Designing a minibinder for a Nitrosocosmicus universal stress protein

The target is a universal stress protein family protein from Nitrosocosmicus.

Target sequence: MYKDLNISRILVGIDGSEYSIRALEFSKNLAHKYNSQIIAFTAFNIPDMYKIFEKREEDYNTISIEKEIRELKILLSNLTKKAIEEGINLKSVFYDTKLTPDLAMTEYAESEGVNHIVIGYRGRSFENLLIGNIATSIVKISKCSVTIIK

Starting binder: HSSFPLDDEELERFLEEVGEEYNVEVEEDDDFVVFIFKGKDVALVVPKPEVNEEFVRSILSELEEYLQ

This is the structural model for those sequences.
């Protein structure tokens, strides 16, 4: 296997959907071929209200947000454990940010020297990939190539 | 084969070859090239400055294997 393509670092968007899990599985195949590191990346925006307000709101919105964050972190932990068992170099990143997911992913990709991005896509057709949604937004602003798995 | 950058004629010829070789639909605009495995729900998007024959063929080959 010739390796001068230098796909050393792959970023995969993880949101808990089956589409993002399929994107990860493809990324493992690619990482095996090129001996790449995978960055399993989740961006989450915690509203300032919950960061600033007192914990008395835990019974309402705070509990729901904390549960969602906990579930995402557990998912990332489990994906990391499975990757280690499979001999894949995987790093998980949970990024608390006010950026939209597309900006968060592309900025992180640039800062970390990512060579390729893999994302899941839940739309029915690729016909308008360059128009109109988050997955399409990522491809328009990414400086590296992107694989879209459905 | 790793000619970078491709001129417009070289790029068009390459895209035609790849479209036939991998049975993919190729779309492009001013900034991007898109390779679509129709009916298989997989696509590769490459910014035009990043288009490299060896790179594109390598990724498409891996995608083709994934879809098997």
């Amino acid at each position: 296997m010739y390796k001068d393509l230098n796909i050393s670092r792959i970023l995969v968007g993880i949101d808990g959907s089956e589409y993002s899990i399929r994107a990860l599985e493809f990324s493992k195949n690619l990482a095996h071929k090129y001996n790449s590191q995978i960055i399993a990346f989740t961006a989450f925006n915690i509203p300032d209200m919950y960061k600033i307000f007192e914990k008395r709101e835990e019974d309402y919105n705070t509990i729901s947000i904390e549960k969602e964050i906990r579930e995402l972190k557990i998912l990332l932990s489990n994906l990391t454990k499975k990757a280690i068992e499979e001999g894949i170099n995987l790093k998980s990143v949970f990024y608390d940010t006010k950026l939209t997911p597309d900006l968060a992913m592309t900025e992180y990709a640039e800062s970390e020297g990512v060579n390729h991005i893999v994302i899941g896509y839940r739309g029915r057709s690729f016909e308008n990939l360059l128009i109109g949604n988050i997955a399409t937004s990522i491809v328009k602003i990414s400086k590296c190539s992107v694989t879209i798995i459905k | 084969h790793s000619s970078f950058p491709l001129d417009d004629e070289e790029l068009e010829r390459f895209l035609e070859e790849v479209g036939e070789e991998y049975n993919v639909e190729v779309e492009e605009d001013d900034d991007f090239v898109v390779f679509i495995f129709k009916g298989k729900d997989v696509a590769l998007v490459v910014p035009k400055p990043e288009v490299n024959e060896e790179f594109v063929r390598s990724i498409l080959s891996e995608l083709e294997e994934y879809l098997q």

All structures and outcomes here are computed predictions, and none has been checked by experiment.

1. How does the starting binder respond to Phe32Asn/Leu44Asp/Val46Leu? The predicted effect is strongly negative, and the start remains the current lead. In the starting design, binder Phe32 rests on target Val139 and Lys140, Val46 meets target Ser145, and Leu44 grazes target His116, Val146 and Thr147. The candidate cannot be placed reliably on the target, so there are no new contacts to compare. Replacing two hydrophobic side chains with polar ones may undermine the binder's strands or their docking.

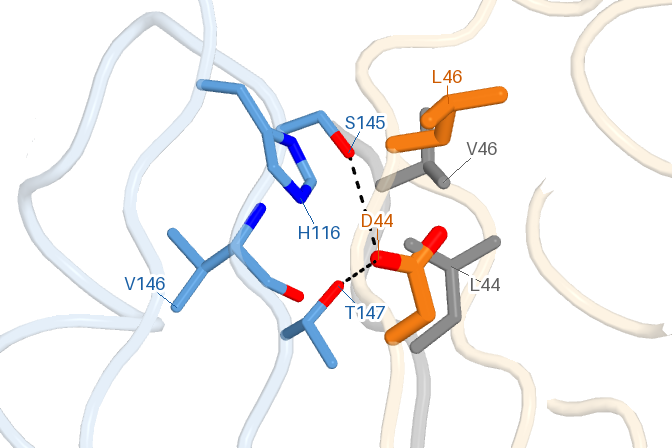
Binder Leu44Asp and Val46Leu near target His116, Ser145, Val146 and Thr147, with old side chains in gray, new ones in orange and target residues in blue. Only one of the repeated predictions is pictured each time, with dashes for its possible hydrogen bonds; some don't hold up in repeat predictions, and the text doesn't count them.

2. What happens with Val46Ile/Leu63Phe, two hydrophobic exchanges? The candidate ranks far lower. Leu63, on the binder's second helix, lies against target Phe26 and Thr147, whereas Phe63 meets target Leu30 instead, and Ile46 loses its hold on target Ser145. The binder shifts, and its residues 55, 59 and 62 also give up contacts. The larger side chains may not fit the original arrangement.

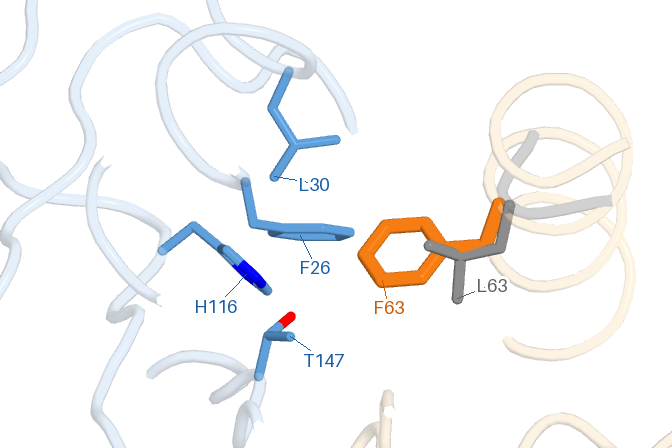
Binder Leu63Phe with target Phe26, Leu30, His116 and Thr147, the old binder overlaid on the new pose.

3. Does Ala43Val/Glu50Pro/Glu62Lys help or hurt? The modelled interface deteriorates sharply. Binder Glu62 forms a salt bridge with target Lys33 and lies against target Phe26 and Leu30. Lys62 loses the bridge and Phe26, and puts like charges side by side, a plausible cause. However, binder Val43 also lacks the contact Ala43 makes with target Phe126, and Pro50 loses a faint one with target Lys143.

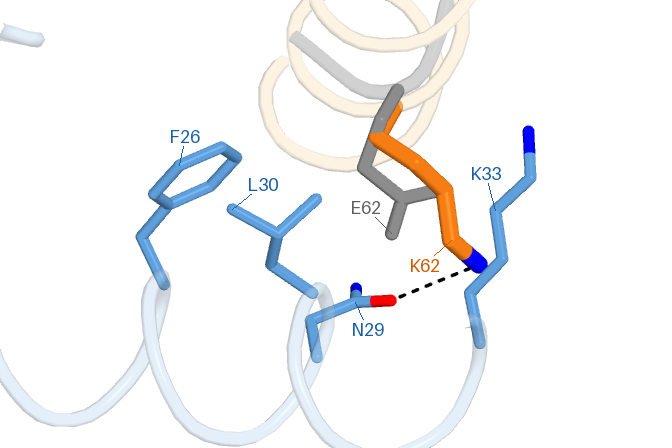
Binder Glu62Lys beside target Phe26, Asn29, Leu30 and Lys33.

4. Where does Val45Tyr/Ile59Ser/Glu62Leu rank? It ranks lower than the current lead. Binder Tyr45 keeps its backbone hydrogen bond to target Val146 and extends its side chain to target Ile148. Meanwhile, the small, polar Ser59 no longer reaches target Leu30, and Leu62 retains hydrophobic contacts but cannot pair with target Lys33. These losses on the binder's helix may outweigh the added contact on its strand.

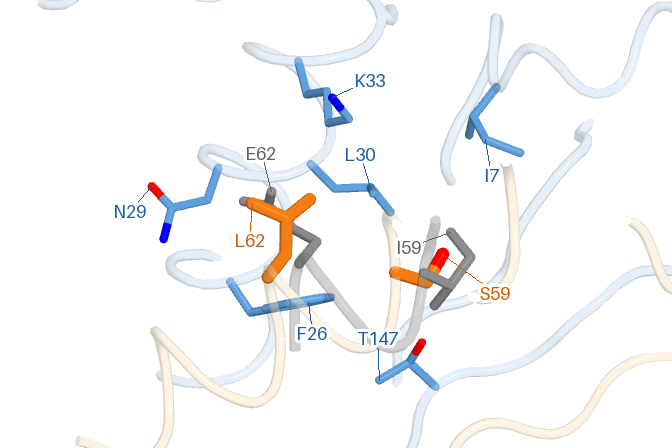
Binder Glu62Leu and Ile59Ser near target Ile7, Phe26, Leu30 and Lys33.

5. What does trimming two side chains with Asp41Gly/Ser58Ala do? It is predicted to be beneficial, and this candidate becomes the current lead. Gly41, in a binder loop, keeps the backbone hydrogen bond to target Lys150 without needing a side chain. Ala58 replaces a hydrogen bond to target Tyr34 with nonpolar contact, and binder Glu65 gains a salt bridge to target Lys33. Glycine's flexibility and alanine's preference for helices could each contribute.

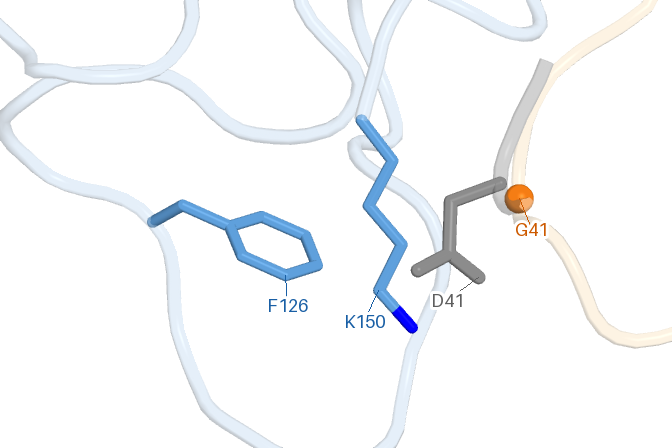
Binder Asp41Gly near target Phe126 and Lys150.

6. How does the new lead take Glu50Arg/Phe55Arg/Glu65Gln? The predicted effect is negative. Binder Phe55 sits among target Asn6, Ile7, His116 and Ser145. Arg55 keeps Ile7 and hydrogen-bonds to Ser145 and the backbone of target Asn115, but covers less of that site. Binder Gln65 reduces the salt bridge with target Lys33 to a hydrogen bond, while position 50 stays marginal. The weakened charge pairing could matter as much as the missing ring.

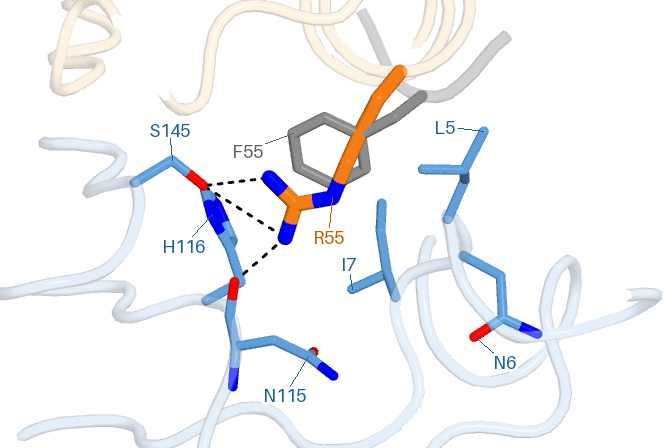
Binder Phe55Arg among target Asn6, Ile7, Asn115, His116 and Ser145.

7. What follows from Phe32Tyr/Ala43Pro? The candidate ranks lower. Binder Tyr32 makes no lasting target contact, though Phe32 has little in this lead either. Pro43 retains a backbone hydrogen bond to target Ile148, but the binder moves, losing the bond from Gly41 to target Lys150 and the contact of Val42 with target Ile149. Proline has a constrained backbone and no amide hydrogen, so it probably distorts the pairing of binder and target strands.

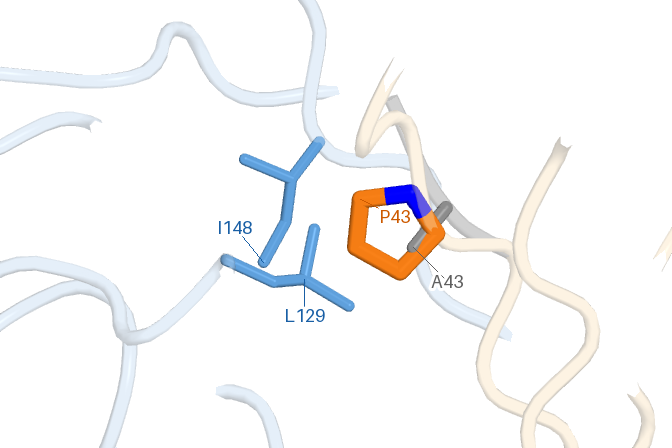
Binder Ala43Pro next to target Leu129 and Ile148.

8. What is the effect of Glu10Gln/Phe55Tyr/Tyr66Phe? The modelled interface improves, and all three substitutions pass into the current lead. Binder Tyr55 keeps a ring against target Ile7 and adds hydrogen bonds to target His116, Ser145 and the Asn115 backbone, which suits this partly polar site. Phe66 gives up a hydrogen bond to the target Lys150 backbone but spreads from target Phe26 and Ile149 onto Arg22 and Glu25. Binder position 10 stays clear of the target, so the aromatic exchanges are the likelier contributors.

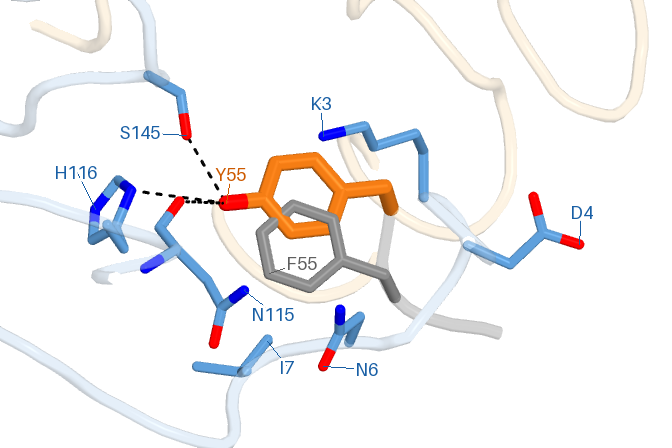
Binder Phe55Tyr among target Ile7, Asn115, His116 and Ser145.

9. How does Val45His/Glu54Ile/Leu63Gly fare? It is predicted to be strongly deleterious. Binder His45 gains contacts with target Val139 and Ile148, and Ile54 with target Tyr2 and Leu5. Gly63, however, leaves target Thr147 and only skims Phe26. The binder shifts, and its Phe66 loses target Ile149. Removing leucine probably leaves a cavity and loosens the helix, which contacts elsewhere do not offset.

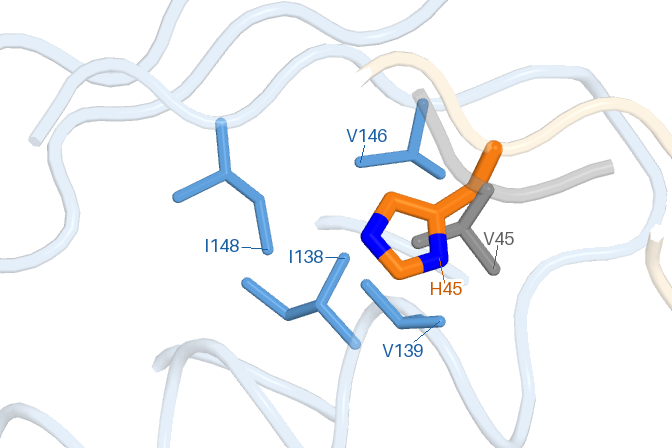
Binder Val45His near target Ile138, Val139, Val146 and Ile148.

10. What becomes of the design with Glu54Gln/Phe66Thr? It ranks far below the current lead. Binder Thr66 still touches target Phe26 and hydrogen-bonds to Asn29, but loses target Arg22, Glu25 and Ile149. Gln54 picks up target Lys3. The likely lesson is that a short polar side chain cannot replace a ring spanning the target's helix and strand.

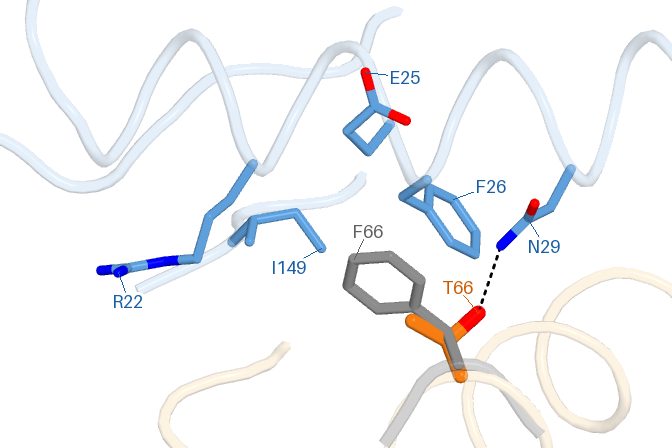
Binder Phe66Thr with target Arg22, Glu25, Phe26, Asn29 and Ile149.

11. Is Glu27Phe/Gly41Leu/Pro47Trp a gain or a loss? The predicted effect is a large loss. Binder Leu41 leans on target Lys150 with its side chain, but the backbone hydrogen bond disappears. Trp47, despite its size, loses the contact Pro47 makes with target Cys144, and position 27 touches nothing on the target either way. Glycine and proline may be shaping the two ends of the binder's pairing strand.

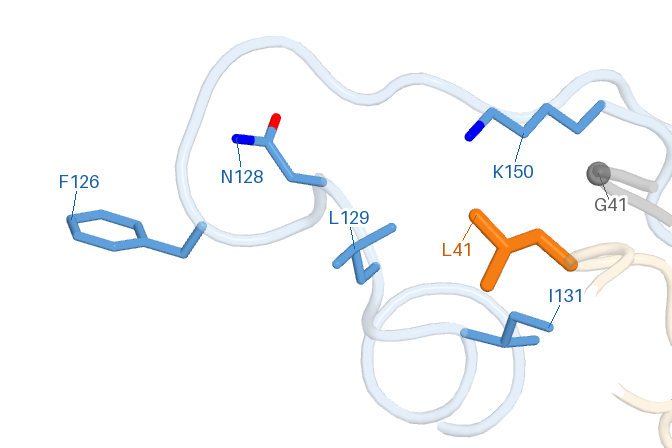
Binder Gly41Leu near target Phe126, Leu129 and Lys150.

12. What do the predictions make of Lys40Asp/Ile59Thr? The modelled interface deteriorates markedly. Binder Asp40 only brushes target Lys150, and position 59 makes light contacts both before and after. The clearer losses lie elsewhere: binder Gly41 and Tyr55 lose hydrogen bonds to the backbones of target Lys150 and Asn115, and Val46 leaves target Ser145. Ile59 may support the binder's own core, but the local contacts do not explain so large a drop.

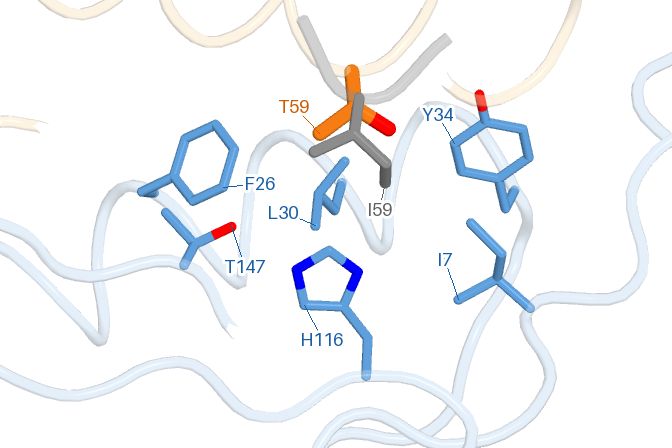
Binder Ile59Thr among target Ile7, Phe26, Leu30, Tyr34 and His116.

13. How does Glu25Asp/Glu27Tyr/Leu44Met compare? It ranks lower. Binder positions 25 and 27 have no stable contact with the target in either design. Met44 settles against target His116, which Leu44 only grazes, while binder Val46 loses target Ser145. This modest trade offers no clear explanation, and effects within the binder's sheet are possible.

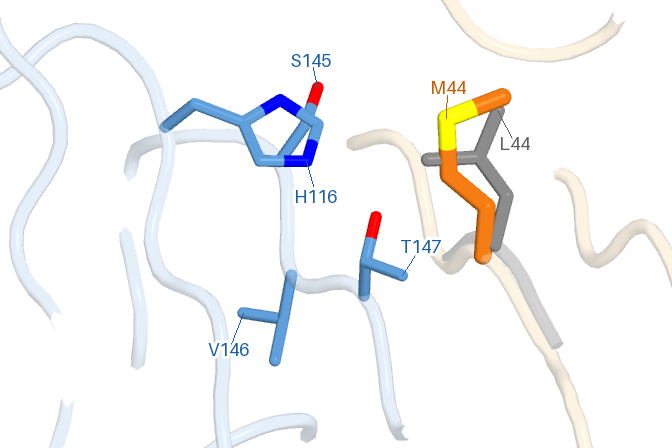
Binder Leu44Met beside target His116, Ser145, Val146 and Thr147.

14. What results from Glu62Ile/Phe66Glu? The pair is expected to reduce affinity substantially. Binder Ile62 reaches target Tyr34 but loses Phe26 and the salt bridge to Lys33. Glu66 hydrogen-bonds to target Asn29, as Thr66 does in candidate 10, and likewise leaves Arg22, Glu25 and Ile149. Both positions seem mismatched, with a hydrophobic group facing a charge and a charge facing an aromatic ring.

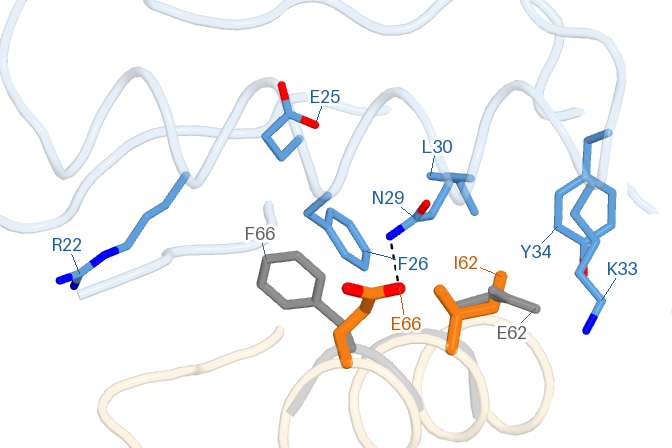
Binder Glu62Ile and Phe66Glu along target Arg22, Phe26, Asn29, Leu30, Lys33 and Tyr34.

15. Where does Glu27Asp/Val42Glu/Asn52Gln leave the design? It is predicted to be roughly neutral, and the current lead stays. Binder Glu42 keeps the contact with target Ile149 and adds a salt bridge to Arg22 and a hydrogen bond to the Lys150 backbone. Binder Gly41 loses its own bond to Lys150, while positions 27 and 52 remain off the interface. The gains and losses may simply cancel.

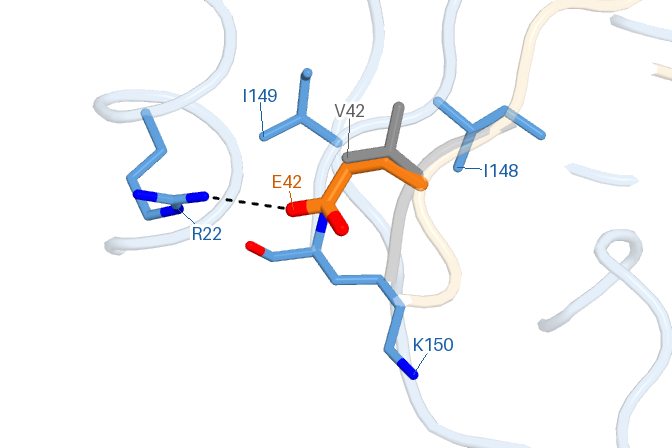
Binder Val42Glu with target Arg22, Ile148, Ile149 and Lys150.

16. What comes of Phe32Lys/Val42Thr/Tyr55Arg? The candidate ranks higher and becomes the current lead. Binder Arg55 hydrogen-bonds to target Ser145 and the backbones of Leu5, Asn6 and Asn115, while lying against Leu5 and Ile7. Thr42 trades contact with target Ile149 for a bond to the Lys150 backbone, as Gly41 loses its own, and Lys32 only skims target Val139. Arginine also appears at position 55 in the lower-ranked candidate 6, without the bonds to Leu5 and Asn6. Its value may therefore depend on its placement and on the accompanying substitutions.

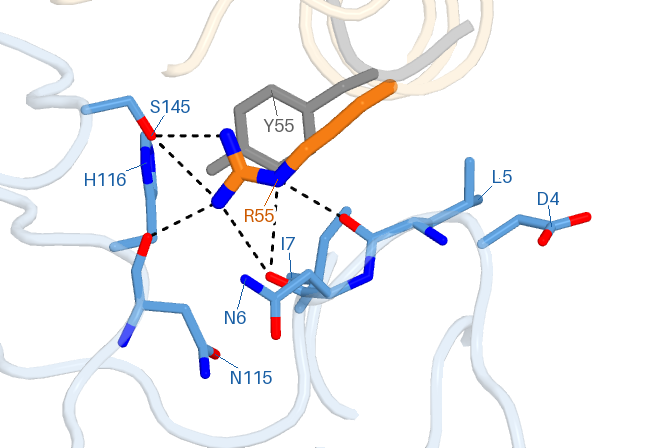
Binder Tyr55Arg among target Leu5, Asn6, Ile7, Asn115 and Ser145.

17. How does this lead respond to Lys32Gln/Leu63Ala/Phe66Leu? The predicted effect is negative. Binder Ala63 keeps target Phe26 but loses Thr147, and Leu66 keeps target Phe26 and Ile149 but loses Arg22 and Glu25. Position 32 remains marginal. The drop is milder than in the candidates with glycine at 63 or a polar residue at 66, perhaps because some hydrophobic cover survives.

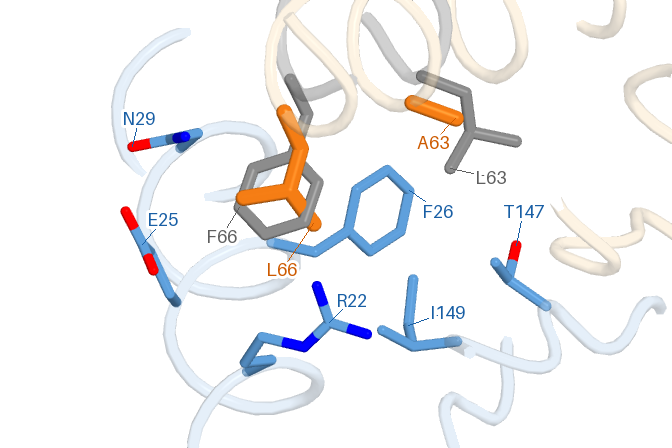
Binder Phe66Leu and Leu63Ala near target Arg22, Glu25, Phe26, Thr147 and Ile149.

18. What does Gly41Arg/Thr42Val/Ile59Thr do? The candidate ranks much lower. Binder Arg41 lies against target Lys150, bringing like charges together. Val42 regains target Ile149 but gives up the hydrogen bond to the Lys150 backbone. Thr59 loosens the contact with target Ile7, and binder Pro47 loses target Ser145. Any of the three substitutions could contribute, and this is the second steep fall involving Thr59.

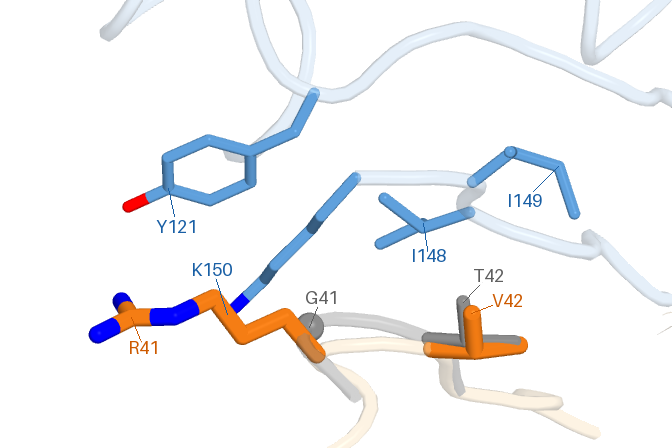
Binder Gly41Arg and Thr42Val near target Tyr121, Ile148, Ile149 and Lys150.

Candidate 16 is the best design overall. It ranks far above the start, has a confidently predicted interface, and carries Glu10Gln/Phe32Lys/Asp41Gly/Val42Thr/Phe55Arg/Ser58Ala/Tyr66Phe.

Final binder: HSSFPLDDEQLERFLEEVGEEYNVEVEEDDDKVVFIFKGKGTALVVPKPEVNEERVRAILSELEEFLQ

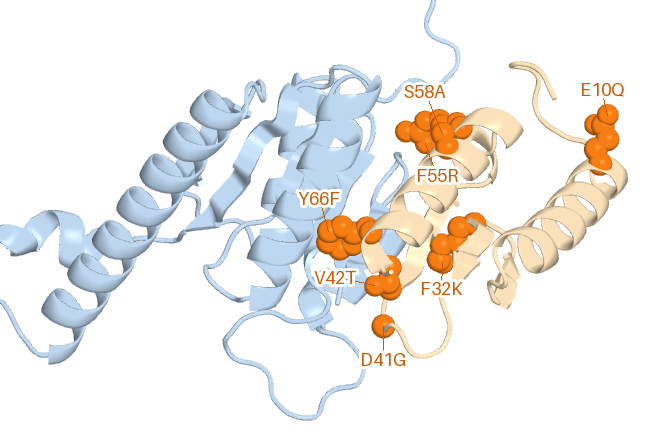
The whole final complex, with the target in pale blue, the binder in pale orange and side chains that differ from the start as orange spheres.

What does this target want from a binder? The predictions favor a strand paired with the target's own, through backbone hydrogen bonds from binder Ala43 to target Ile148 and from Val45 to target Val146. Compact side chains suit this strand, with Val46 and Pro47 resting by target Ser145 and Cys144. At its other end, the favored arrangement is glycine at 41 and a hydrogen bond to the target Lys150 backbone, supplied here by Thr42.

On the binder's helix, the predictions favor hydrophobic Ile59, Leu63 and Phe66, the last two covering target Phe26, with Ala58 beside target Tyr34 and acidic Glu62 facing target Lys33. Position 55 does best with a large side chain that both lies on target Ile7 and donates hydrogen bonds, such as tyrosine or a well-placed arginine.

The predictions disfavor proline at binder position 43, bulky residues at 41 or 47, polar residues at 59, loss of the acid at 62, resizing Leu63, and removing the ring at 66. Because every candidate combines substitutions, these preferences are inferred from patterns, and no single substitution has an isolated effect.